Interviewer: The target is a PilZ domain protein from an unclassified Candidatus Hydrogenedentes bacterium, and the binder is a 78-residue miniprotein. These are the starting sequences.
Target: MSGYREKRGQIRSVVPMRVEVRLESGVLVEGRAANISMNGLFFLTEFSLPLGCGVRVYLTHEDRPNEHIVCSGKVSRLGDWGIAIAFDQINPAHMEILYRYIRYNGASASR
Starting binder: SIAEIQAGKRQALVKVPKYVEAALRADPGFDYTRKNFRKVFNDAVEAKKGQFLVPLSDQDLEEMFNIAFEVMKALFVN

In silico complex, binder last:
């Protein structure tokens, strides 16, 4: 059970993204995305974060290490296997990159 | 001790897929099916079980398998 369906009409994709999450305190938590959508992600990490806390999120596709997505978000769920982050707004340039990754991975997965 | 159980489960789903990833990178001819992946996954669990912080049920292992299968597929199958 790798994801959850809290957002109507949003499709979660398994995109090979490296995830780094930074708290206001300067604490950095890293992990691997288990699924991602335009509205948030669930990532695998051995650490925990306070529910509802504000975070800065850095995403890098494993196959495209020079493309970076930076956005803000909040910890939306603490699961048995990882942590869900709900994104705040993502700037348009980074939104296009994320959309491309989700669409590309979805096209590949359809095979 | 819900927090302790969750922390142990999260640790396992970081350690096991790392072992799986290393094994798959060493085998470029790997035929990516659930059956073949099960063997690699079970080997990884056996290799890492001495480091688990909590006991994992059969249901826990199956949930871990399903997550790891999809995550590793995204890395190795195009």
């Amino acid at each position: 059970m790798s994801g959850y369906r809290e957002k109507r009409g949003q499709i979660r994709s398994v995109v090979p993204m490296r995830v780094e999450v930074r708290l206001e305190s300067g604490v950095l938590v890293e992990g691997r995305a288990a699924n991602i959508s335009m509205n948030g992600l669930f990532f695998l990490t051995e650490f925990s974060l306070p529910l509802g806390c504000g975070v800065r999120v850095y995403l890098t596709h494993e196959d495209r290490p020079n493309e970076h997505i930076v956005c803000s978000g909040k910890v939306s769920r603490l699961g048995d296997w990882g942590i869900a982050i709900a994104f705040d707004q993502i700037n348009p340039a980074h939104m296009e990159i994320l959309y491309r990754y989700i669409r590309y991975n979805g096209a590949s997965a359809s095979r | 001790s819900i927090a302790e159980i969750q922390a142990g489960k999260r640790q396992a789903l970081v350690k096991v897929p790392k072992y799986v990833e290393a094994a798959l990178r060493a085998d470029p001819g790997f035929d990516y099916t659930r059956k073949n992946f099960r063997k690699v996954f079970n080997d990884a669990v056996e290799a890492k079980k001495g480091q688990f912080l909590v006991p994992l049920s059969d249901q826990d292992l199956e949930e871990m398998f399903n997550i790891a299968f999809e995550v590793m597929k995204a890395l190795f199958v195009n």
How does the starting design sit?

Designer: Two binder helices do the work. On helix 1, Q6 and K9 meet the target's D80, with K9 forming a salt bridge. R10 lies over the target's E46, W81 and G82 and hydrogen-bonds to S48 and to the backbone of F47 and G79. L13 rests on the target's L44 and W81, V14 on T45 and E46, and E21 pairs with R32. On helix 3, D60, E63, M64 and I67 gather around the same W81, I67 also reaching L44. Further along, E70 and A74 touch the target's V14, V71 and M72 meet R32, and L75 lies against E62. The structures and the binding effects we discuss are all computed estimates, and only experiments could confirm them.

Interviewer: Start with the double mutant K9->P/D60->N. One substitution is on helix 1, the other on helix 3.

Designer: It is predicted to be strongly deleterious, so the working design stays as it is. Before the change, the binder's K9 pairs with the target's D80 and lies along W81, which D60 also touches. Afterwards the model finds no placement it trusts, so there are no new contacts to read. Proline disrupts helices and carries no charge to offer D80, which probably hurts, but the pair can't be separated.

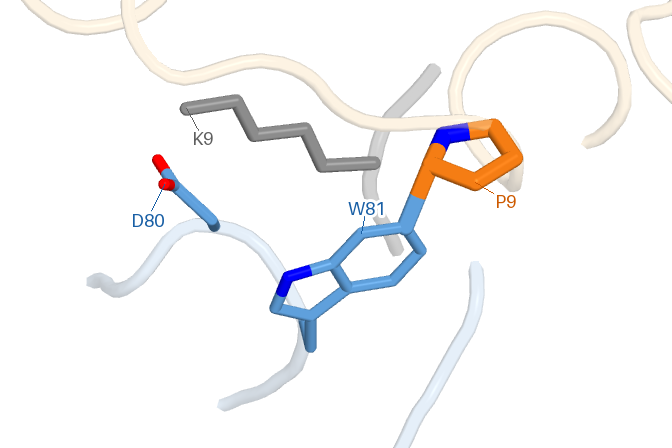
Close-up of K9->P beside the target's D80 and W81, with the old side chain in gray, the new one in orange and the target's residues in blue. These views use one predicted model apiece and draw its polar contacts as dashes; the text goes by what most predictions agree on, which may be fewer bonds.

Interviewer: Next is R10->Y/L13->F, two helix 1 positions about a turn apart.

Designer: This mutant ranks far worse, and neither substitution is kept. R10 is the binder's busiest residue, hydrogen-bonding to the target's S48 and to the backbone of F47 and G79, while L13 covers L44 and W81. With both replaced, the predicted complex has no reliable pose. Tyrosine lacks arginine's positive charge, a likely loss next to the target's E46, though the L13 change could be just as much to blame.

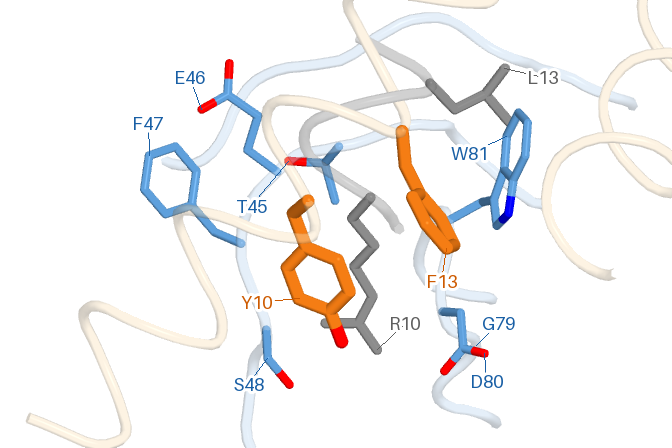
R10->Y and L13->F shown with the target's E46, S48, G79, D80 and W81.

Interviewer: What about L13->E/E70->P?

Designer: By the model, it is far less likely to bind, and the working design is unchanged. The binder's L13 is a greasy contact for the target's L44 and W81, and E70, on helix 3, rests against V14. The mutant gives no dependable interface. A charged glutamate is presumably a poor replacement for leucine against such nonpolar neighbors, and a proline within helix 3 may add its own damage.

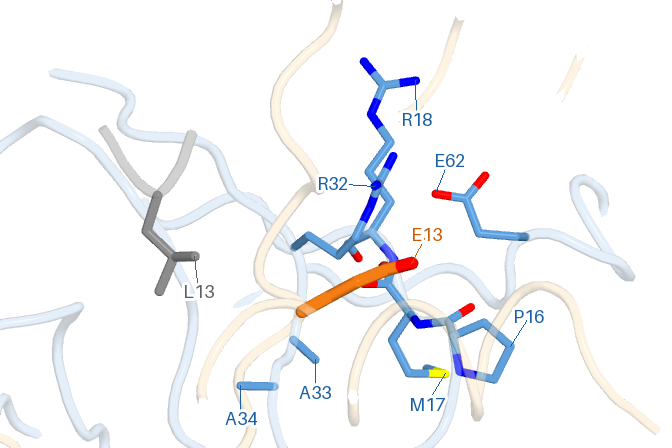
L13->E laid onto the earlier design's pose, with the target's R18, R32, A34 and E62 among the residues drawn.

Interviewer: Now two helix 3 substitutions, M64->W/V71->S.

Designer: The predicted effect is negative, and large. Both original residues return. M64 sits on the target's W81, and V71 on R32 and A34. Once they change, the model can't place the binder with confidence. Serine is smaller and more polar than valine, so it probably gives A34 less to hold, but this mutant alone can't say whether that or the bulky tryptophan matters more.

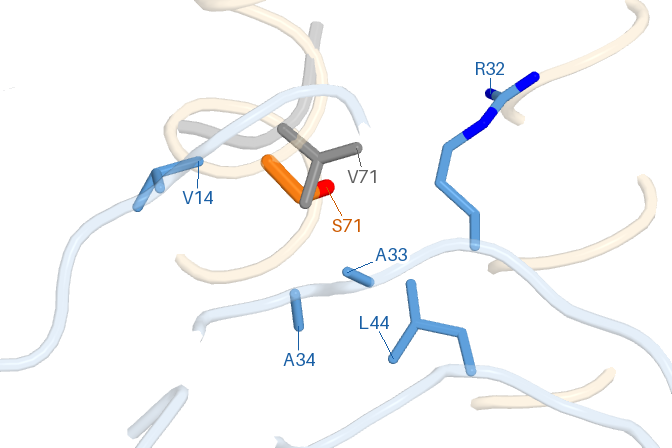
V71->S laid onto the earlier design's pose, near the target's V14, R32, A33, A34 and L44.

Interviewer: And A7->Q/V71->G?

Designer: It underperforms the working design in silico by a wide margin and is dropped. The binder's A7 only grazes the target's E46, whereas V71 has real contact with R32 and A34. No trustworthy pose comes back. Glycine has no side chain to cover A34 and tends to loosen a helix, so it is the likelier culprit, though A7->Q isn't tested separately.

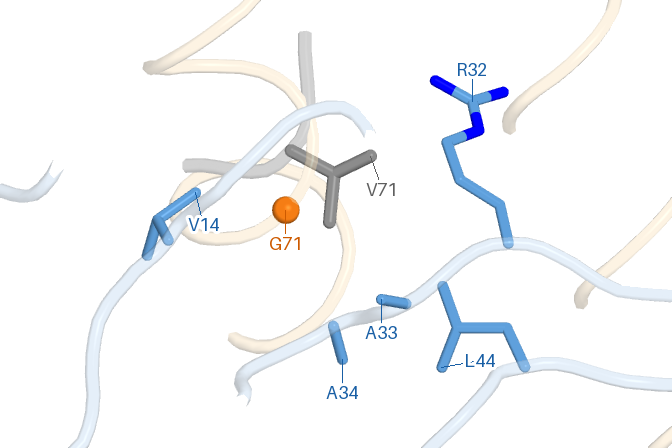
V71->G facing the target's R32, A33 and A34.

Interviewer: Then L13->Y/I67->Y, one residue from each helix.

Designer: Strongly deleterious, according to the prediction, so both leave. The two original side chains share the same target neighbors, L44 and W81, from opposite helices. With tyrosine at both positions, the modelled interface is no longer credible. Two larger side chains, each with a polar hydroxyl, are probably too much for this shared nonpolar spot, but the result doesn't show what either does alone.

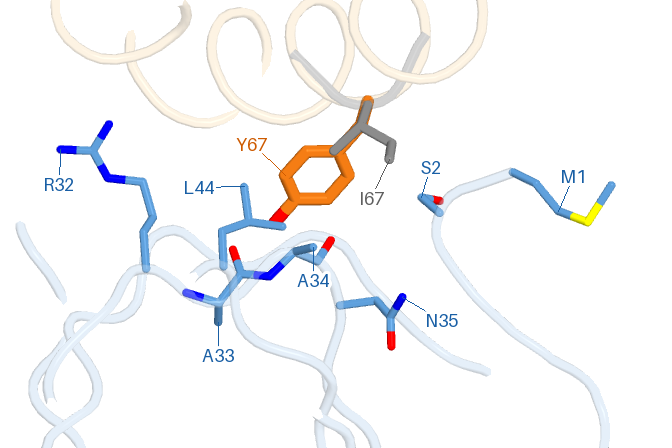
I67->Y laid onto the earlier design's pose, near the target's R32, A34 and L44.

Interviewer: Here is a single substitution at that helix 1 position: L13->F.

Designer: It ranks far worse, and leucine stays. This time there is a pose to inspect, and it looks healthy: the binder's F13 still covers the target's L44 and W81, and R10 even gains a hydrogen bond to the backbone of G82. The contacts therefore don't explain the drop. Phenylalanine's extra bulk may carry a cost that a contact list misses.

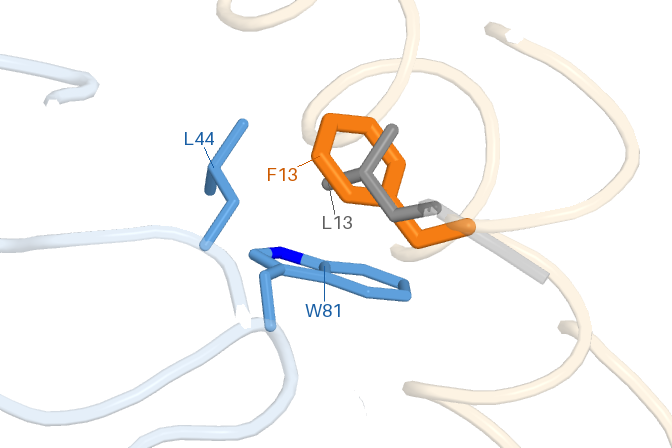
L13->F against the target's L44 and W81.

Interviewer: L13->I/E21->I keeps position 13 aliphatic and changes another helix 1 residue.

Designer: The model rates this mutant much less likely to bind, so the working design carries on without it. L13 touches the target's L44 and W81, while E21 holds a salt bridge with R32. Neither interaction can be traced afterwards, because the predicted placement is unreliable. Isoleucine can't pair with a positive arginine, so losing E21 probably costs something; the share due to L13->I is unknown.

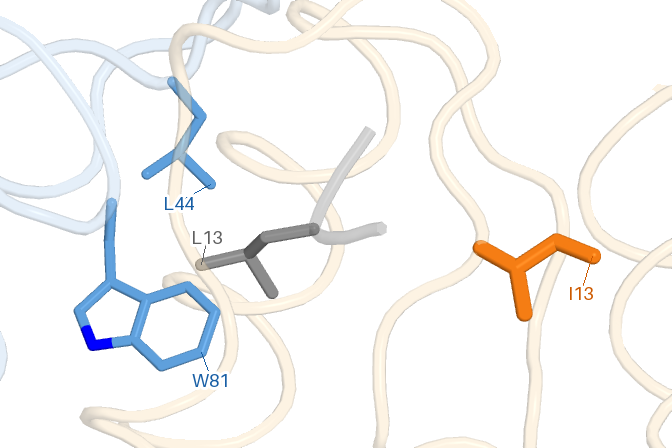
L13->I laid onto the earlier design's pose, beside the target's L44 and W81.

Interviewer: Now K18->N, also on helix 1.

Designer: This one outperforms the working design in silico, and N18 is carried forward. The binder's K18 has no lasting contact with the target, but N18 hydrogen-bonds to R32. The likely reason is charge: asparagine is polar and neutral, so it can approach a positive arginine without the repulsion lysine would bring. As a single substitution, it earns the credit itself.

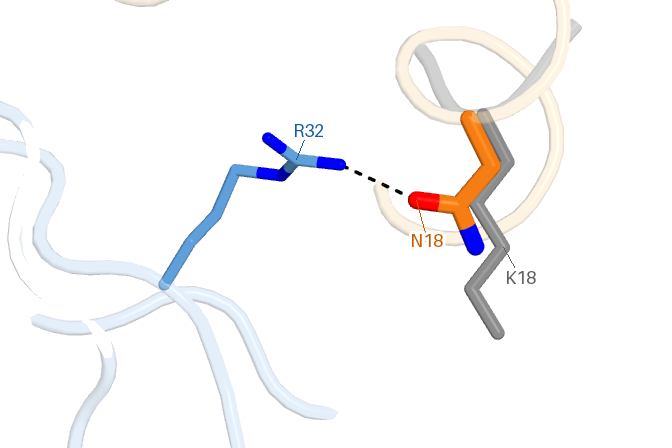
K18->N next to the target's R32.

Interviewer: With N18 in place, the next mutant is P55->E/N78->Q, both in binder loops.

Designer: It is predicted to be beneficial, and both substitutions join the working design. The contacts offer little explanation. Position 55 touches nothing steadily before or after, and Q78 merely brushes the target's D63, N105 and S108. Meanwhile the binder's R10 gives up its contact with E46 and its hydrogen bonds to S48 and the backbone of F47. The gain belongs to the pair, with its cause open.

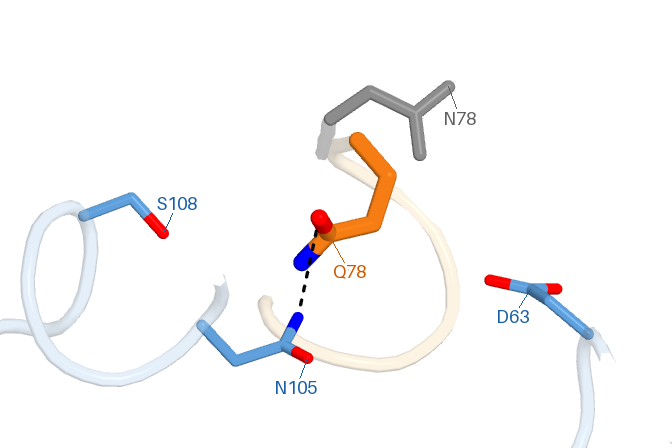
N78->Q near the target's D63, N105 and S108.

Interviewer: On helix 3, E70->D/L75->M?

Designer: It ranks worse, though this is a plain setback rather than a collapse, and E70 and L75 are restored. D70 still touches the target's V14. M75 loses L75's contact with E62 and only skims P16 and R32. Curiously, the binder's R10 recovers the contacts with E46, S48 and F47 it had just given up, so those alone don't secure a better rank. The weaker hold at position 75 may be the reason, but the two substitutions aren't separated.

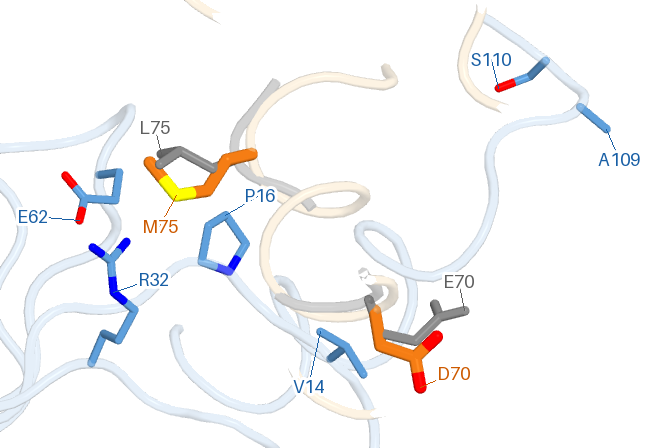
E70->D and L75->M with the target's V14, P16, R32 and E62.

Interviewer: D60->S/L75->H returns to position 75 with a different side chain.

Designer: The predicted effect is strongly negative, and neither is kept. The binder's D60 lies against the target's W81 and L75 against E62; the mutant yields no pose worth reading. Histidine is more polar than leucine and serine is smaller than aspartate, so either might weaken its contact. The model gives only their joint result.

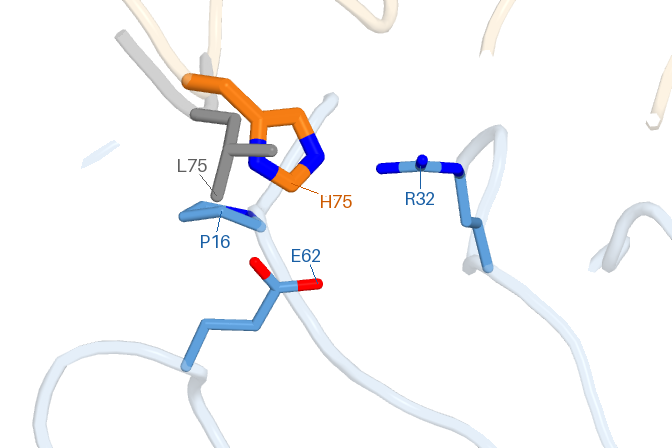
L75->H near the target's P16, R32 and E62.

Interviewer: L13->I/E63->Y pairs isoleucine at 13 with a new helix 3 partner.

Designer: Far less likely to bind, by the model, so the working design holds. L13 has its usual target neighbors, L44 and W81, and E63 both hydrogen-bonds to W81 and lies against it. No confident arrangement survives the double change. Replacing a small charged residue with a bulky aromatic one probably disturbs the W81 contact, but isoleucine is again tested only in company.

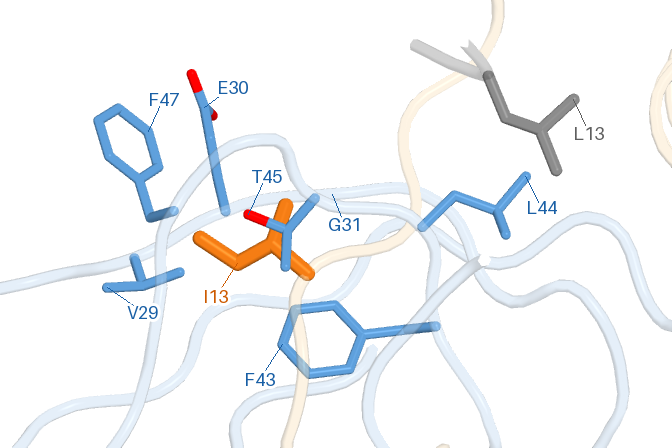
L13->I laid onto the earlier design's pose, with the target's F43, L44, T45 and F47 among the residues drawn.

Interviewer: And R10->Y/K73->I?

Designer: It underperforms heavily in silico, and both originals stay. In the current working design, the binder's R10 hydrogen-bonds to the backbone of the target's G79 and covers W81, G82 and I83. K73, on helix 3, has no steady contact. The mutant's pose can't be trusted. Losing arginine's charge and hydrogen bonding is the more obvious suspect, since K73 has no contact to lose, but that remains an inference.

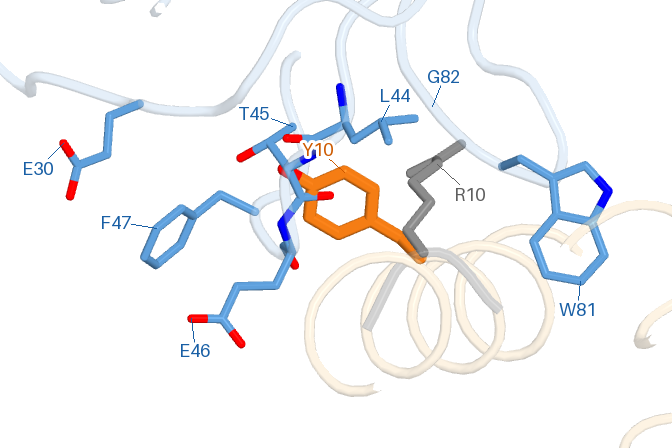
R10->Y laid onto the earlier design's pose, near the target's E46, F47, W81 and G82.

Interviewer: Next, P17->L/L75->M, one substitution on each helix.

Designer: It ranks better, and both are carried forward. The binder's P17 hardly meets the target's R32, while L17 makes full contact with it. M75 keeps L75's hold on E62. Elsewhere, R10 gains a backbone-to-backbone hydrogen bond with D80 and E21 adds a salt bridge with R18, though E21 also lies close to the like-charged E62, and I67 loses L44. Leucine's longer side chain probably helps at R32, but the improvement belongs to the pair.

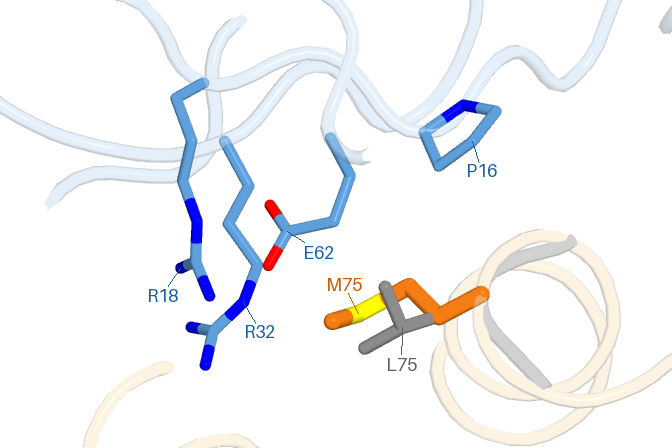
L75->M beside the target's P16, R18, R32 and E62.

Interviewer: And M64->W as a single substitution?

Designer: Strongly deleterious in the prediction, so M64 remains. Its contact with the target's W81 gives way to a binder placement the model doesn't trust. With no second change to share the blame, tryptophan itself is the problem here, probably because it is too bulky for the space methionine fills.

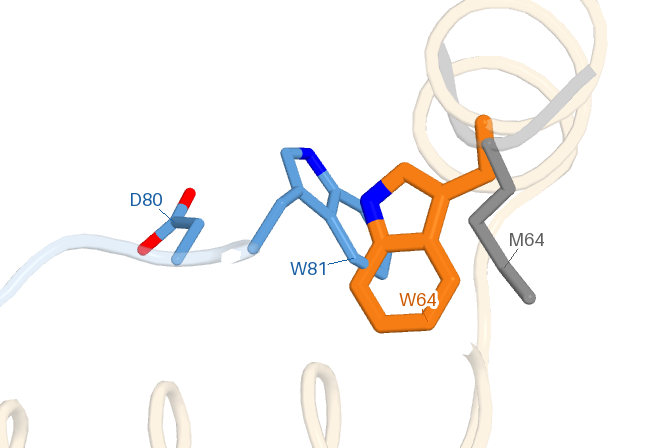
M64->W laid onto the earlier design's pose, beside the target's D80 and W81.

Interviewer: So what is the overall best?

Designer: The working design with K18->N, P55->E, N78->Q, P17->L and L75->M. It is predicted to be far better than the start.
Final design: SIAEIQAGKRQALVKVLNYVEAALRADPGFDYTRKNFRKVFNDAVEAKKGQFLVELSDQDLEEMFNIAFEVMKAMFVQ

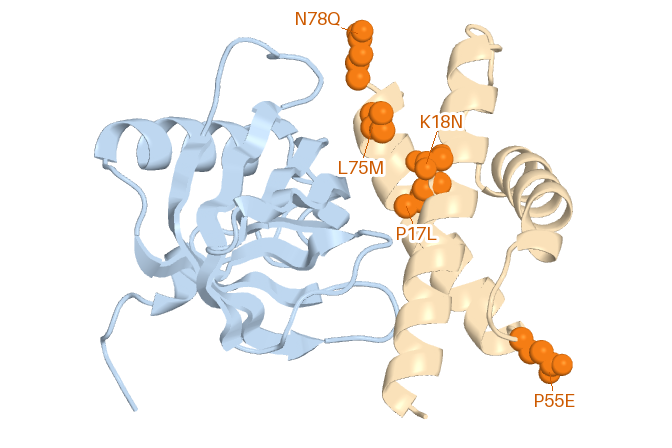
The whole final complex, with the target in pale blue, the binder in pale orange and the changed side chains as orange spheres.

Interviewer: What does this target want from a binder?

Designer: The predictions favor a compact, nonpolar grip on the target's W81 and L44. Leucine at binder position 13 is the safest choice: phenylalanine fails alone, and isoleucine, tyrosine and glutamate fail in combinations. Methionine suits position 64, where tryptophan fails even by itself. I67 and V71 also look worth keeping, though their replacements are tested only in pairs.

Around that center, charge and polarity should match. K9 and R10 suit the edge near the target's D80 and G79, and E21 suits its positive R18 and R32. N18 adds a hydrogen bond to R32, the clearest single gain. Leucine at 17 and methionine at 75 are favored together, yet methionine at 75 ranks worse alongside E70->D, so its value seems to depend on context.

What to avoid, on these predictions, is extra bulk against W81 and, more tentatively, proline within the binding helices or lost charge at K9, R10 and E21. And a tidy set of contacts is no guarantee: L13->F keeps its contacts and still ranks far worse.